Q: Let's begin with the two sequences. The target is a Formiminotransferase C-terminal subdomain domain-containing protein from Candidatus Bathyarchaeota archaeon, possibly one domain of it: MINFNVNLGTTSLRVARKVAKALHSEKGGLSGVKAIGVYMPREGQVQVGMVISDPEKTPLYRVMELVRLEARRYGVPVIGAEFCGPVPLKALVELVRYYLQVEGFTEDDILEVALAKAMGRWPF
The binder is a minibinder of 64 residues. Starting design: MKDPEEQYIDLQEKLKELQKDILSSDLSFKEKVEKLLEETSKINKAKEDAFDQQFRLDDLFGDD

Folding the sequences together gives this model.
């Protein structure tokens, strides 16, 4: 389960709520995604807050690209994102495979993982 | 009670603090893993409840 938040370049809460609705699984969005649209007073911008219950079924790249697509309908850019809480390494590996098009990339290609496994110190 | 947006903001801050506190604690590796998974699950359920509340209000009053 991943907490992933995307900041939009607008002050319109309506836009954030429309994008959140489009992502939300119960509103025809992505499986295992729940979303909220909020205005962030300190930052002076809106955020689409998301909980992704099964990041292996619904990978982060699919979530991000749908947010971009839906925000584009209103002429609104994505201006940043954040994770809140822990993120499984496998979910990050999928970003490399997708965005860099390295289809054979796995956790074992990560230097620190490969070394820990070779030394018998990989506890997962 | 707080509206769902305020609950969301508060829960995000709580999760960041919780993660920092657990990882910097004197707990064993196994205890840190178990506690992190348990406590983040509680916060995530509370976040999902707040998200559901926002949609319920939207359904009753429409978009505005």
């Amino acid at each position: 389960m991943i907490n992933f938040n995307v900041n939009l370049g607008t002050t319109s809460l309506r836009v954030a709520r429309k994008v959140a609705k489009a992502l939300h699984s119960e509103k025809g969005g992505l499986s295992g995604v729940k979303a909220i649209g909020v205005y962030m007073p300190r930052e002076g911008q809106v955020q689409v807050g998301m909980v992704i219950s099964d990041p292996e079924k619904t990978p982060l790249y699919r979530v991000m690209e749908l947010v971009r697509l839906e925000a584009r309908r209103y002429g609104v850019p994505v201006i940043g994102a954040e994770f809140c809480g822990p993120v499984p390494l496998k979910a990050l590996v999928e970003l490399v495979r997708y965005y860099l098009q390295v289809e054979g990339f796995t956790e074992d290609d990560i230097l620190e993982v490969a070394l820990a496994k070779a030394m018998g110190r990989w506890p997962f | 009670m707080k509206d769902p947006e305020e609950q969301y903001i508060d829960l995000q801050e709580k999760l960041k603090e919780l993660q920092k506190d657990i990882l910097s604690s004197d707990l064993s590796f196994k205890e840190k893993v178990e506690k992190l998974l348990e406590e983040t699950s509680k916060i995530n359920k509370a976040k999902e409840d707040a998200f559901d509340q926002q949609f319920r209000l939207d359904d009753l009053f429409g978009d505005d």
How does it sit?

A: Two binder helices lie across the target's strands, with contacts reaching a neighbouring target helix and the chain's end. In helix 1, Y8 packs on target I36, V38 and G49 and hydrogen-bonds to N5 and Q47, while L15 packs on C84 and G85. In helix 2, F51 covers a greasy patch including A35, I36 and V51, and F29 meets P123 and F124 at the target's end. Charge pairs ring this core: binder E5 and D58 with target R17, D52 with K34, D59 with K27 and D63 with K18. The structures and the binding effects discussed here are all computed estimates, and only experiments could confirm them.

Q: What does F55H do, near the end of helix 2?

A: Predicted binding is stronger, so H55 joins the working design. F55 packs on target K21, H24 and K27. H55 keeps those neighbours, adds A20, and gains hydrogen bonds to H24 and to the backbone of A35. A likely reason is polarity: histidine is still a flat ring, but it can also hydrogen-bond in this mostly polar corner.

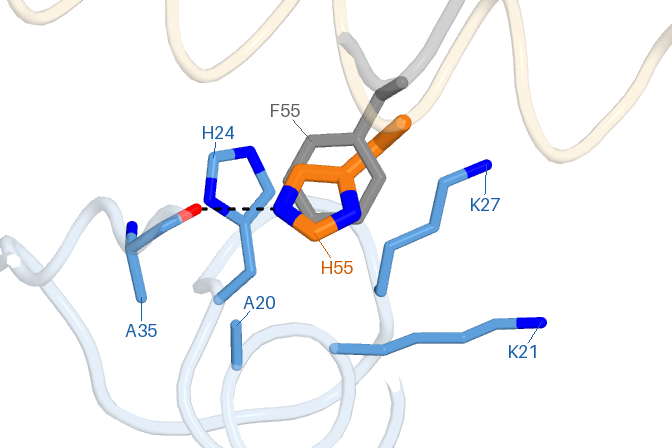
F55H on the binder, with the old side chain in gray, the new one in orange and target residues A20, K21, H24, K27 and A35 in blue. These views use one predicted model apiece and draw its polar contacts as dashes; the text follows the consensus of the predictions, so the two can differ.

Q: And F29Y, at the start of helix 2?

A: Predicted binding is essentially unchanged, and F29 stays. The phenylalanine packs on target P123; the tyrosine touches both P123 and F124. Both are aromatic rings of similar size, which may be why the exchange matters so little. The added hydroxyl finds no hydrogen bond in the model.

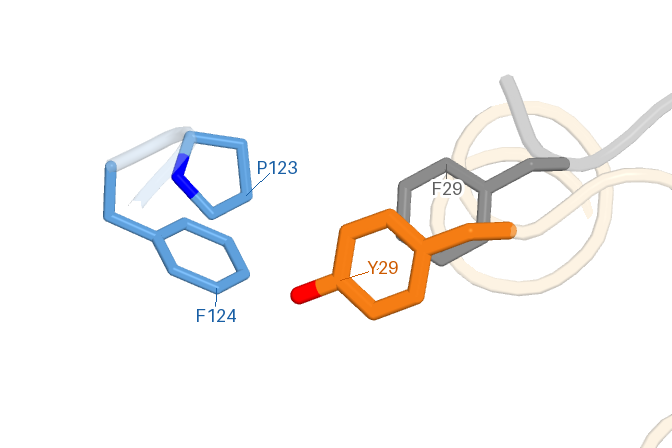
F29Y beside target residues P123 and F124.

Q: Next, a pair: K16R in helix 1 and E48M in helix 2.

A: The pair gives stronger predicted binding, and both substitutions are carried forward. K16 only packs on target C84, whereas R16 keeps that contact and forms a salt bridge with E82. E48 packs on K34 and V51; M48 holds both and adds M1. The new contacts suit a positive charge beside E82 and a greasy chain beside M1 and V51, but the two changes arrive together, so their shares can't be separated.

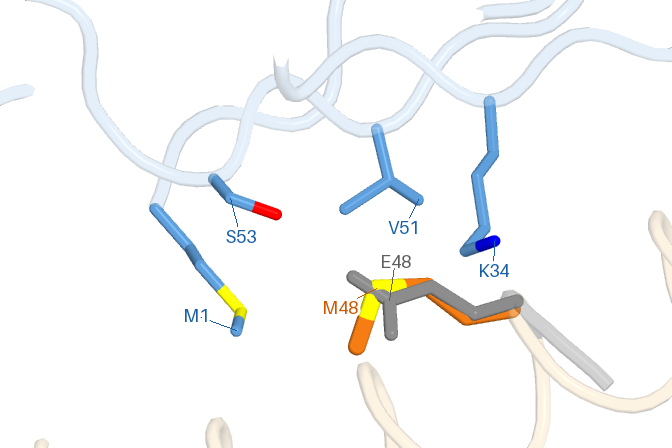
E48M, one of the two substitutions, near target residues M1, K34, V51 and S53.

Q: What if L15A is combined with D58E?

A: Predicted binding is weaker, so the working design keeps L15 and D58. L15 packs on target N3, C84 and G85, while A15 has only a faint contact with C84. At the other site, D58 hardly reaches R17, and E58 packs on it and forms a salt bridge. The contacts therefore point to the shortened side chain at 15 as the likelier cost, though no separate test confirms that.

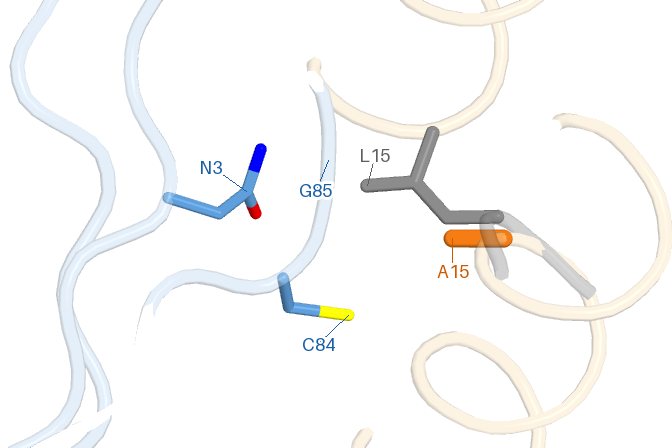
L15A beside target residues N3, C84 and G85.

Q: Y8Q changes a single residue in the middle of the sheet contact. How does it fare?

A: Much weaker predicted binding, and Y8 stays. The tyrosine hydrogen-bonds to target N5 and Q47 and packs on I36, V38 and G49. Q8 keeps the bond to N5 and some packing on I36 and V38, but loses Q47 and G49. This substitution is alone, so the drop belongs to it. The probable reason is the loss of a large aromatic ring from a largely greasy patch.

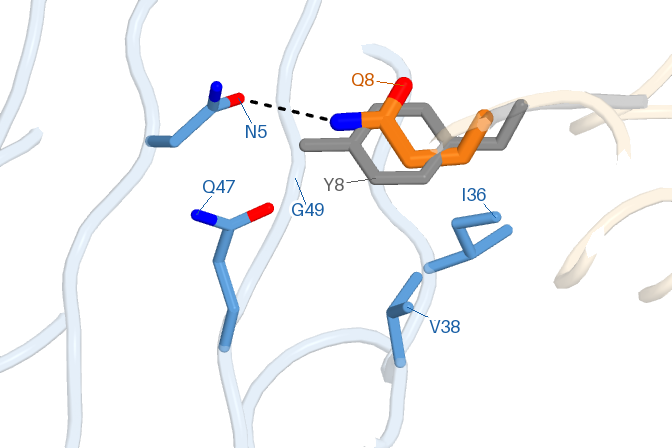
Y8Q over target residues N5, I36, V38, Q47 and G49.

Q: Now three in helix 1: E5K, Y8S and Q12S.

A: Together they make predicted binding weaker, and none is kept. E5 has a salt bridge with target R17 and packs on V38; K5 merely brushes I36 and G37. Y8 gives up its two hydrogen bonds and its packing, leaving S8 with a faint touch on I36. Q12 packs on C84, but S12 makes only slight contact there and with N3. Lost size at two positions and a reversed charge facing R17 could all contribute, in proportions the trial can't reveal.

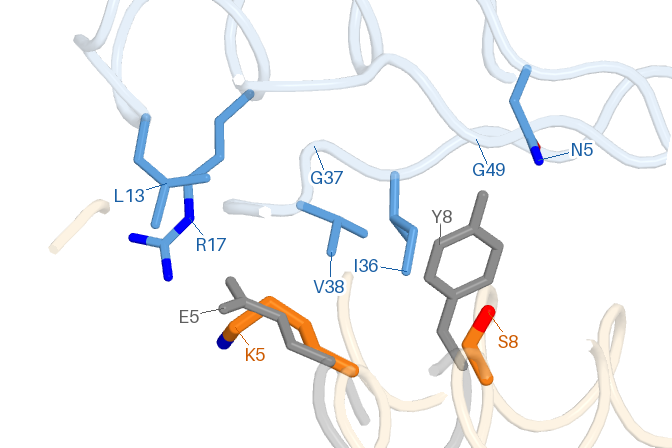
E5K and Y8S near target residues N5, L13, R17, I36, G37, V38 and G49.

Q: Then D52E with H55E, one turn apart in helix 2?

A: Predicted binding is much weaker, so D52 and H55 remain. D52 forms a salt bridge with target K34 and a hydrogen bond to H24, despite sitting near the like-charged E26. E52 holds no steady contact with the target. H55 loses its packing on K21, H24 and K27 and both hydrogen bonds, and E55 ends up close to E26. Repulsion between those acids may add to the loss, but the pair leaves the blame shared.

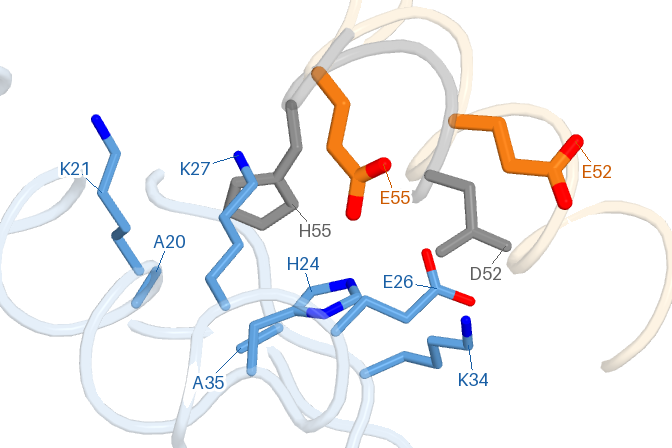
D52E and H55E around target residues A20, K21, H24, E26, K27, K34 and A35.

Q: Suppose L15F, D52N and Q54D go in together.

A: Much weaker predicted binding again, and the working design is unchanged. It has L15 on target N3, C84 and G85, D52 paired with K34, and Q54 packed on I36. The model finds no reliable placement for the variant, so there are no new contacts to compare. D52N does remove the charge that pairs with K34, a plausible part of the problem, but the three effects can't be untangled.

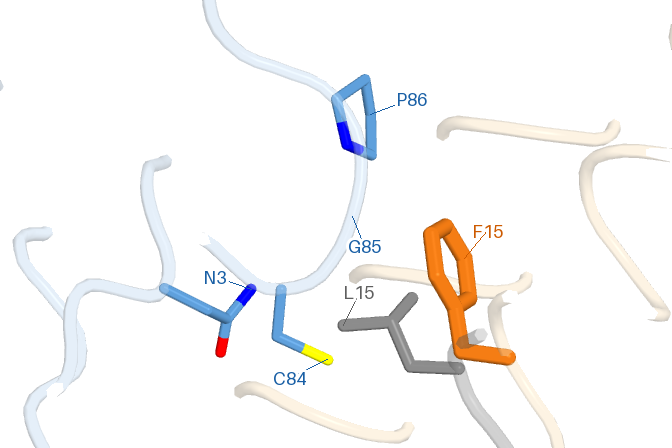
L15F, laid onto the earlier design's pose, near target residues N3, C84, G85 and P86.

Q: What about L15K plus N44Q?

A: This pair also leaves predicted binding much weaker, and neither substitution is kept. K15 still packs on target N3 and hydrogen-bonds to the backbone of C84, but it loses L15's packing on C84 and G85. Q44 preserves what N44 does, packing on M1 and hydrogen-bonding to N3. Nearby, Q19 and T40 lose their packing on P86. A charged chain replacing a greasy one at 15 is the likelier culprit, though the pair doesn't prove it.

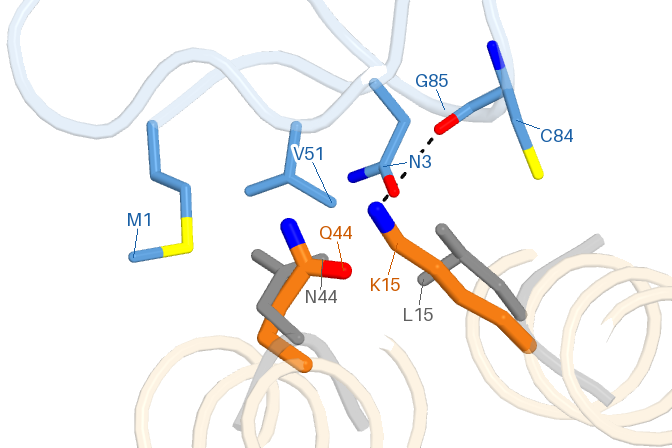
L15K and N44Q near target residues M1, N3, V51, C84 and G85.

Q: Three more: Y8F and K47T, both facing the strands, and D58L near the end of helix 2.

A: Predicted binding is stronger, and all three enter the working design. F8 gives up the hydrogen bonds to target N5 and Q47 but keeps the packing on I36, V38 and G49. T47 loses K47's hydrogen bond to N3 while still packing on V51. L58 packs on R17, which D58 scarcely reaches. The set trades polar groups for less polar ones, which may suit the greasy parts of this surface, but which substitution helps most is unknown.

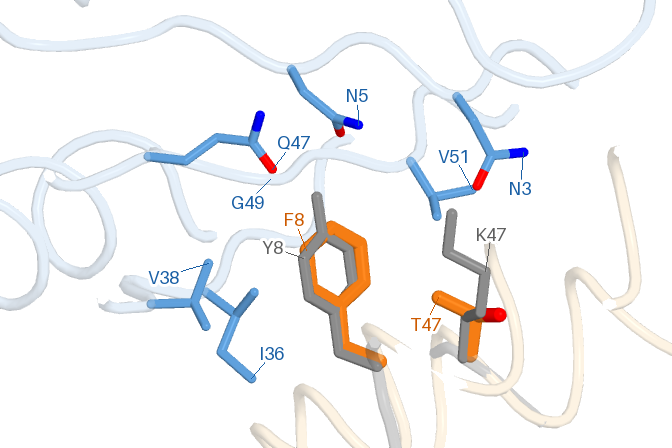
Y8F and K47T over target residues N3, N5, I36, V38, Q47, G49 and V51.

Q: Does E5R with D59F work?

A: No, predicted binding is much weaker, and E5 and D59 stay. E5 forms a salt bridge with target R17 and packs on I36; R5 has only light contact with L13, I36, G37 and V38. D59 loses its salt bridge with K27, and F59 hardly meets that lysine. Both substitutions remove a negative charge facing a positive one, a reasonable explanation for the pair as a whole.

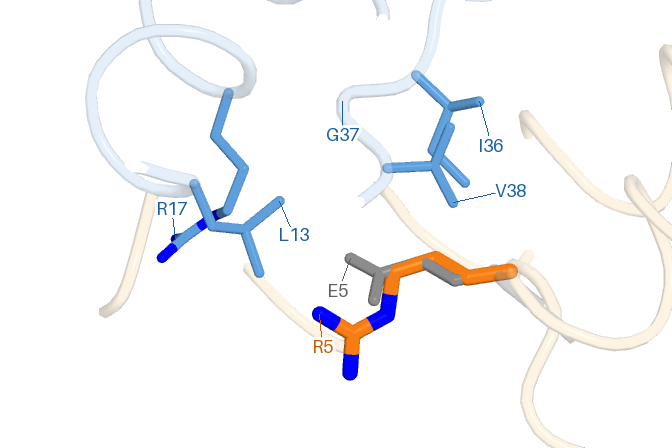
E5R near target residues L13, R17, I36, G37 and V38.

Q: How about L15Y, H55R and D59N?

A: Predicted binding is much weaker, and none is carried forward. In the working design L15 packs on target N3, C84 and G85, H55 contacts K21, H24, K27 and A35, and D59 pairs with K27. The variant has no dependable modelled placement, so its contacts can't explain the fall. One possible factor is charge: R55 brings a positive group towards K21 and K27 just as N59 removes a negative one.

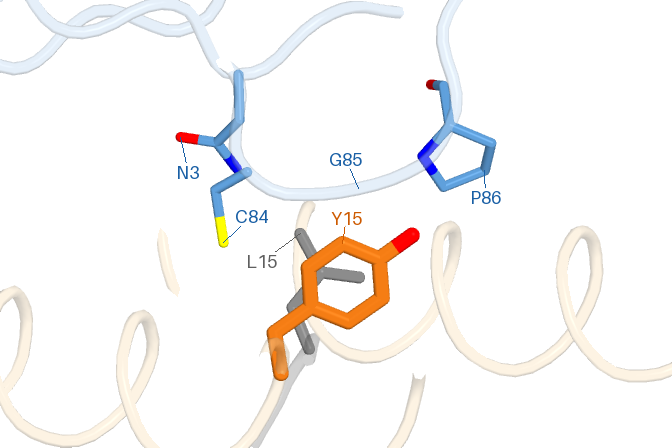
L15Y near target residues N3, C84, G85 and P86.

Q: And N44P with L58I, both in helix 2?

A: Much weaker predicted binding, so N44 and L58 are retained. N44 packs on target M1 and hydrogen-bonds to N3, and L58 packs on R17. Here too the model can't place the variant with confidence. Proline commonly disrupts a helix, so P44 is the natural suspect, but L58I changes at the same time.

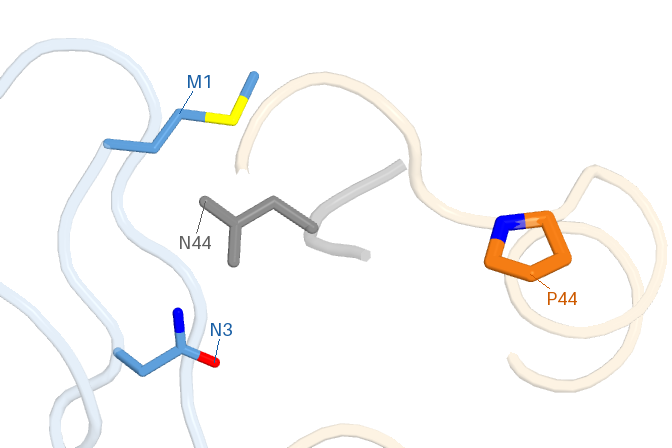
N44P, laid onto the earlier design's pose, near target residues M1 and N3.

Q: Now I9F in helix 1 and V33L in helix 2.

A: Predicted binding is stronger, and both are kept. I9 packs on target V38; F9 holds that contact and extends to M40. V33 hardly meets F124, while L33 packs on it. Larger greasy side chains seem to cover more greasy surface at both sites. F51 loses its contact with V51, but N44 gains one. The credit belongs to the pair.

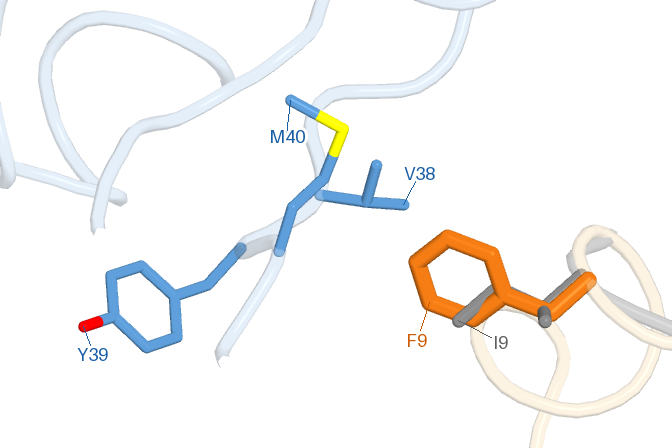
I9F beside target residues V38, Y39 and M40.

Q: What does Q12H do alongside L58I?

A: The two make predicted binding weaker, so Q12 and L58 stay. Q12 hydrogen-bonds to target N3 and N5 and packs on C84. H12 keeps the bond to N3 and the C84 packing but loses N5. I58 only grazes R17, where L58 packs. Each site gives up a contact, and the trial can't say which loss matters more.

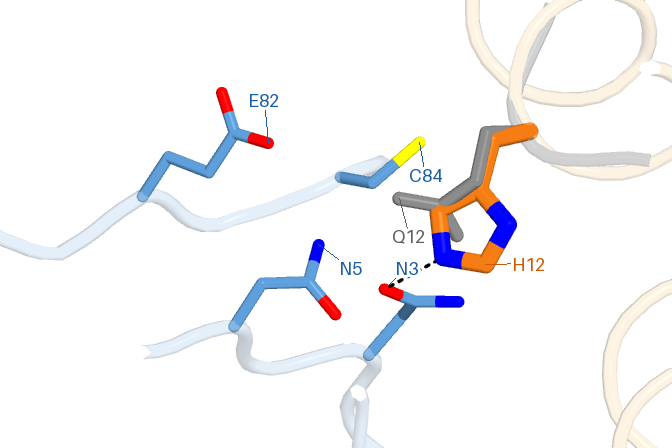
Q12H near target residues N3, N5, E82 and C84.

Q: L15M and S41D?

A: Predicted binding is about level, and the working design is left as it was. M15 still packs on target C84 and G85, though not on N3. D41 packs on M1, which S41 hardly touches. Methionine is also greasy and close to leucine in size, which may explain why so little changes, although two small opposing effects could be cancelling.

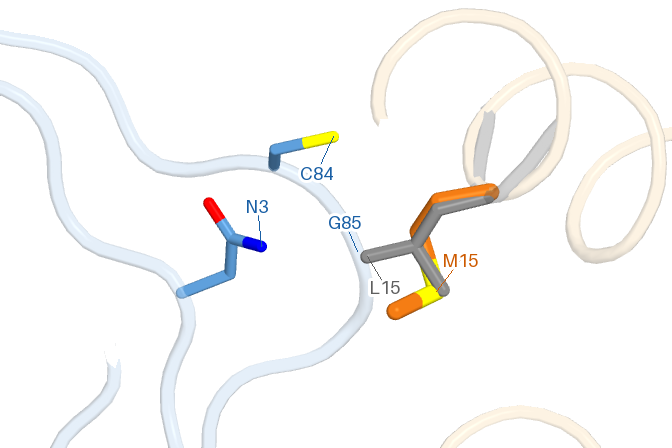
L15M beside target residues N3, C84 and G85.

Q: And D52Y with L58D?

A: Predicted binding is much weaker, and neither is adopted. D52 has its salt bridge with target K34 and hydrogen bond to H24, and L58 packs on R17. No trustworthy placement emerges for the variant, so the new contacts are unknown. Y52 can't supply the negative charge that pairs with K34, which may be part of the cause.

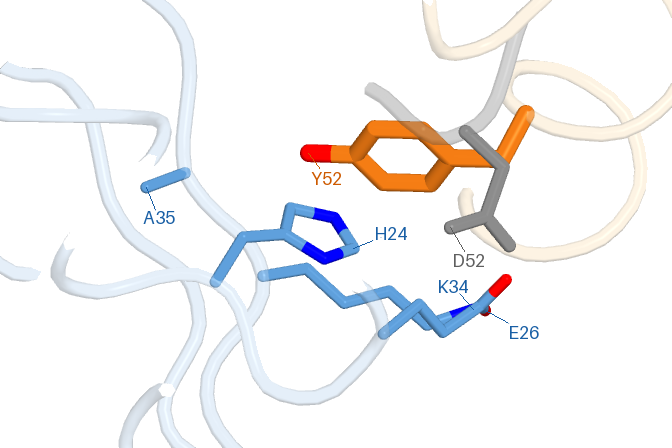
D52Y near target residues H24, E26, K34 and A35.

Q: Where does that leave the working design?

A: The best design is the one carrying F55H, K16R, E48M, Y8F, K47T, D58L, I9F and V33L. Its predicted binding is far stronger than the starting design's, and its interface is modelled with confidence. Final design: MKDPEEQFFDLQEKLRELQKDILSSDLSFKEKLEKLLEETSKINKATMDAFDQQHRLLDLFGDD

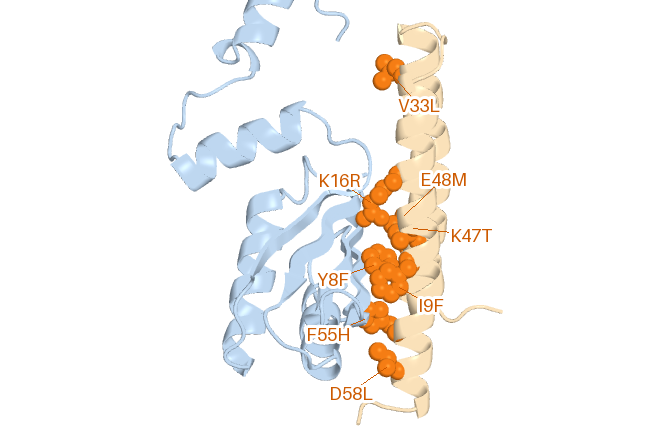
The whole final complex, with the target in pale blue, the binder in pale orange and the side chains that differ from the start as orange spheres.

Q: So what does this target want from a binder?

A: The predictions favor a greasy centre with matched charges around it. Position 8 wants a large aromatic ring over target I36, V38 and G49: glutamine alone costs much, and serine appears in a weaker trio. Phenylalanine at 9 and leucine at 33 extend the greasy contact, though they were tested only together. At 29, phenylalanine and tyrosine serve about equally well.

Position 15, against N3, C84 and G85, favors leucine, with methionine a likely stand-in. Alanine, lysine, phenylalanine and tyrosine all appear in weaker designs, always with other substitutions. M48 and R16 arrived as a pair, so their separate value is open, as is that of T47.

Around the rim, the favored choices are acids at 5, 52 and 59, facing R17, K34 and K27. Every replacement tried there coincides with weaker predicted binding, but never alone. Histidine at 55 is better supported, since F55H was tested by itself; glutamate and arginine there appear only in weaker combinations. Keeping Q12 and N44 near N3 is sensible, and proline at 44 is best avoided. Leucine at 58 is a tentative choice, because every test there included other changes.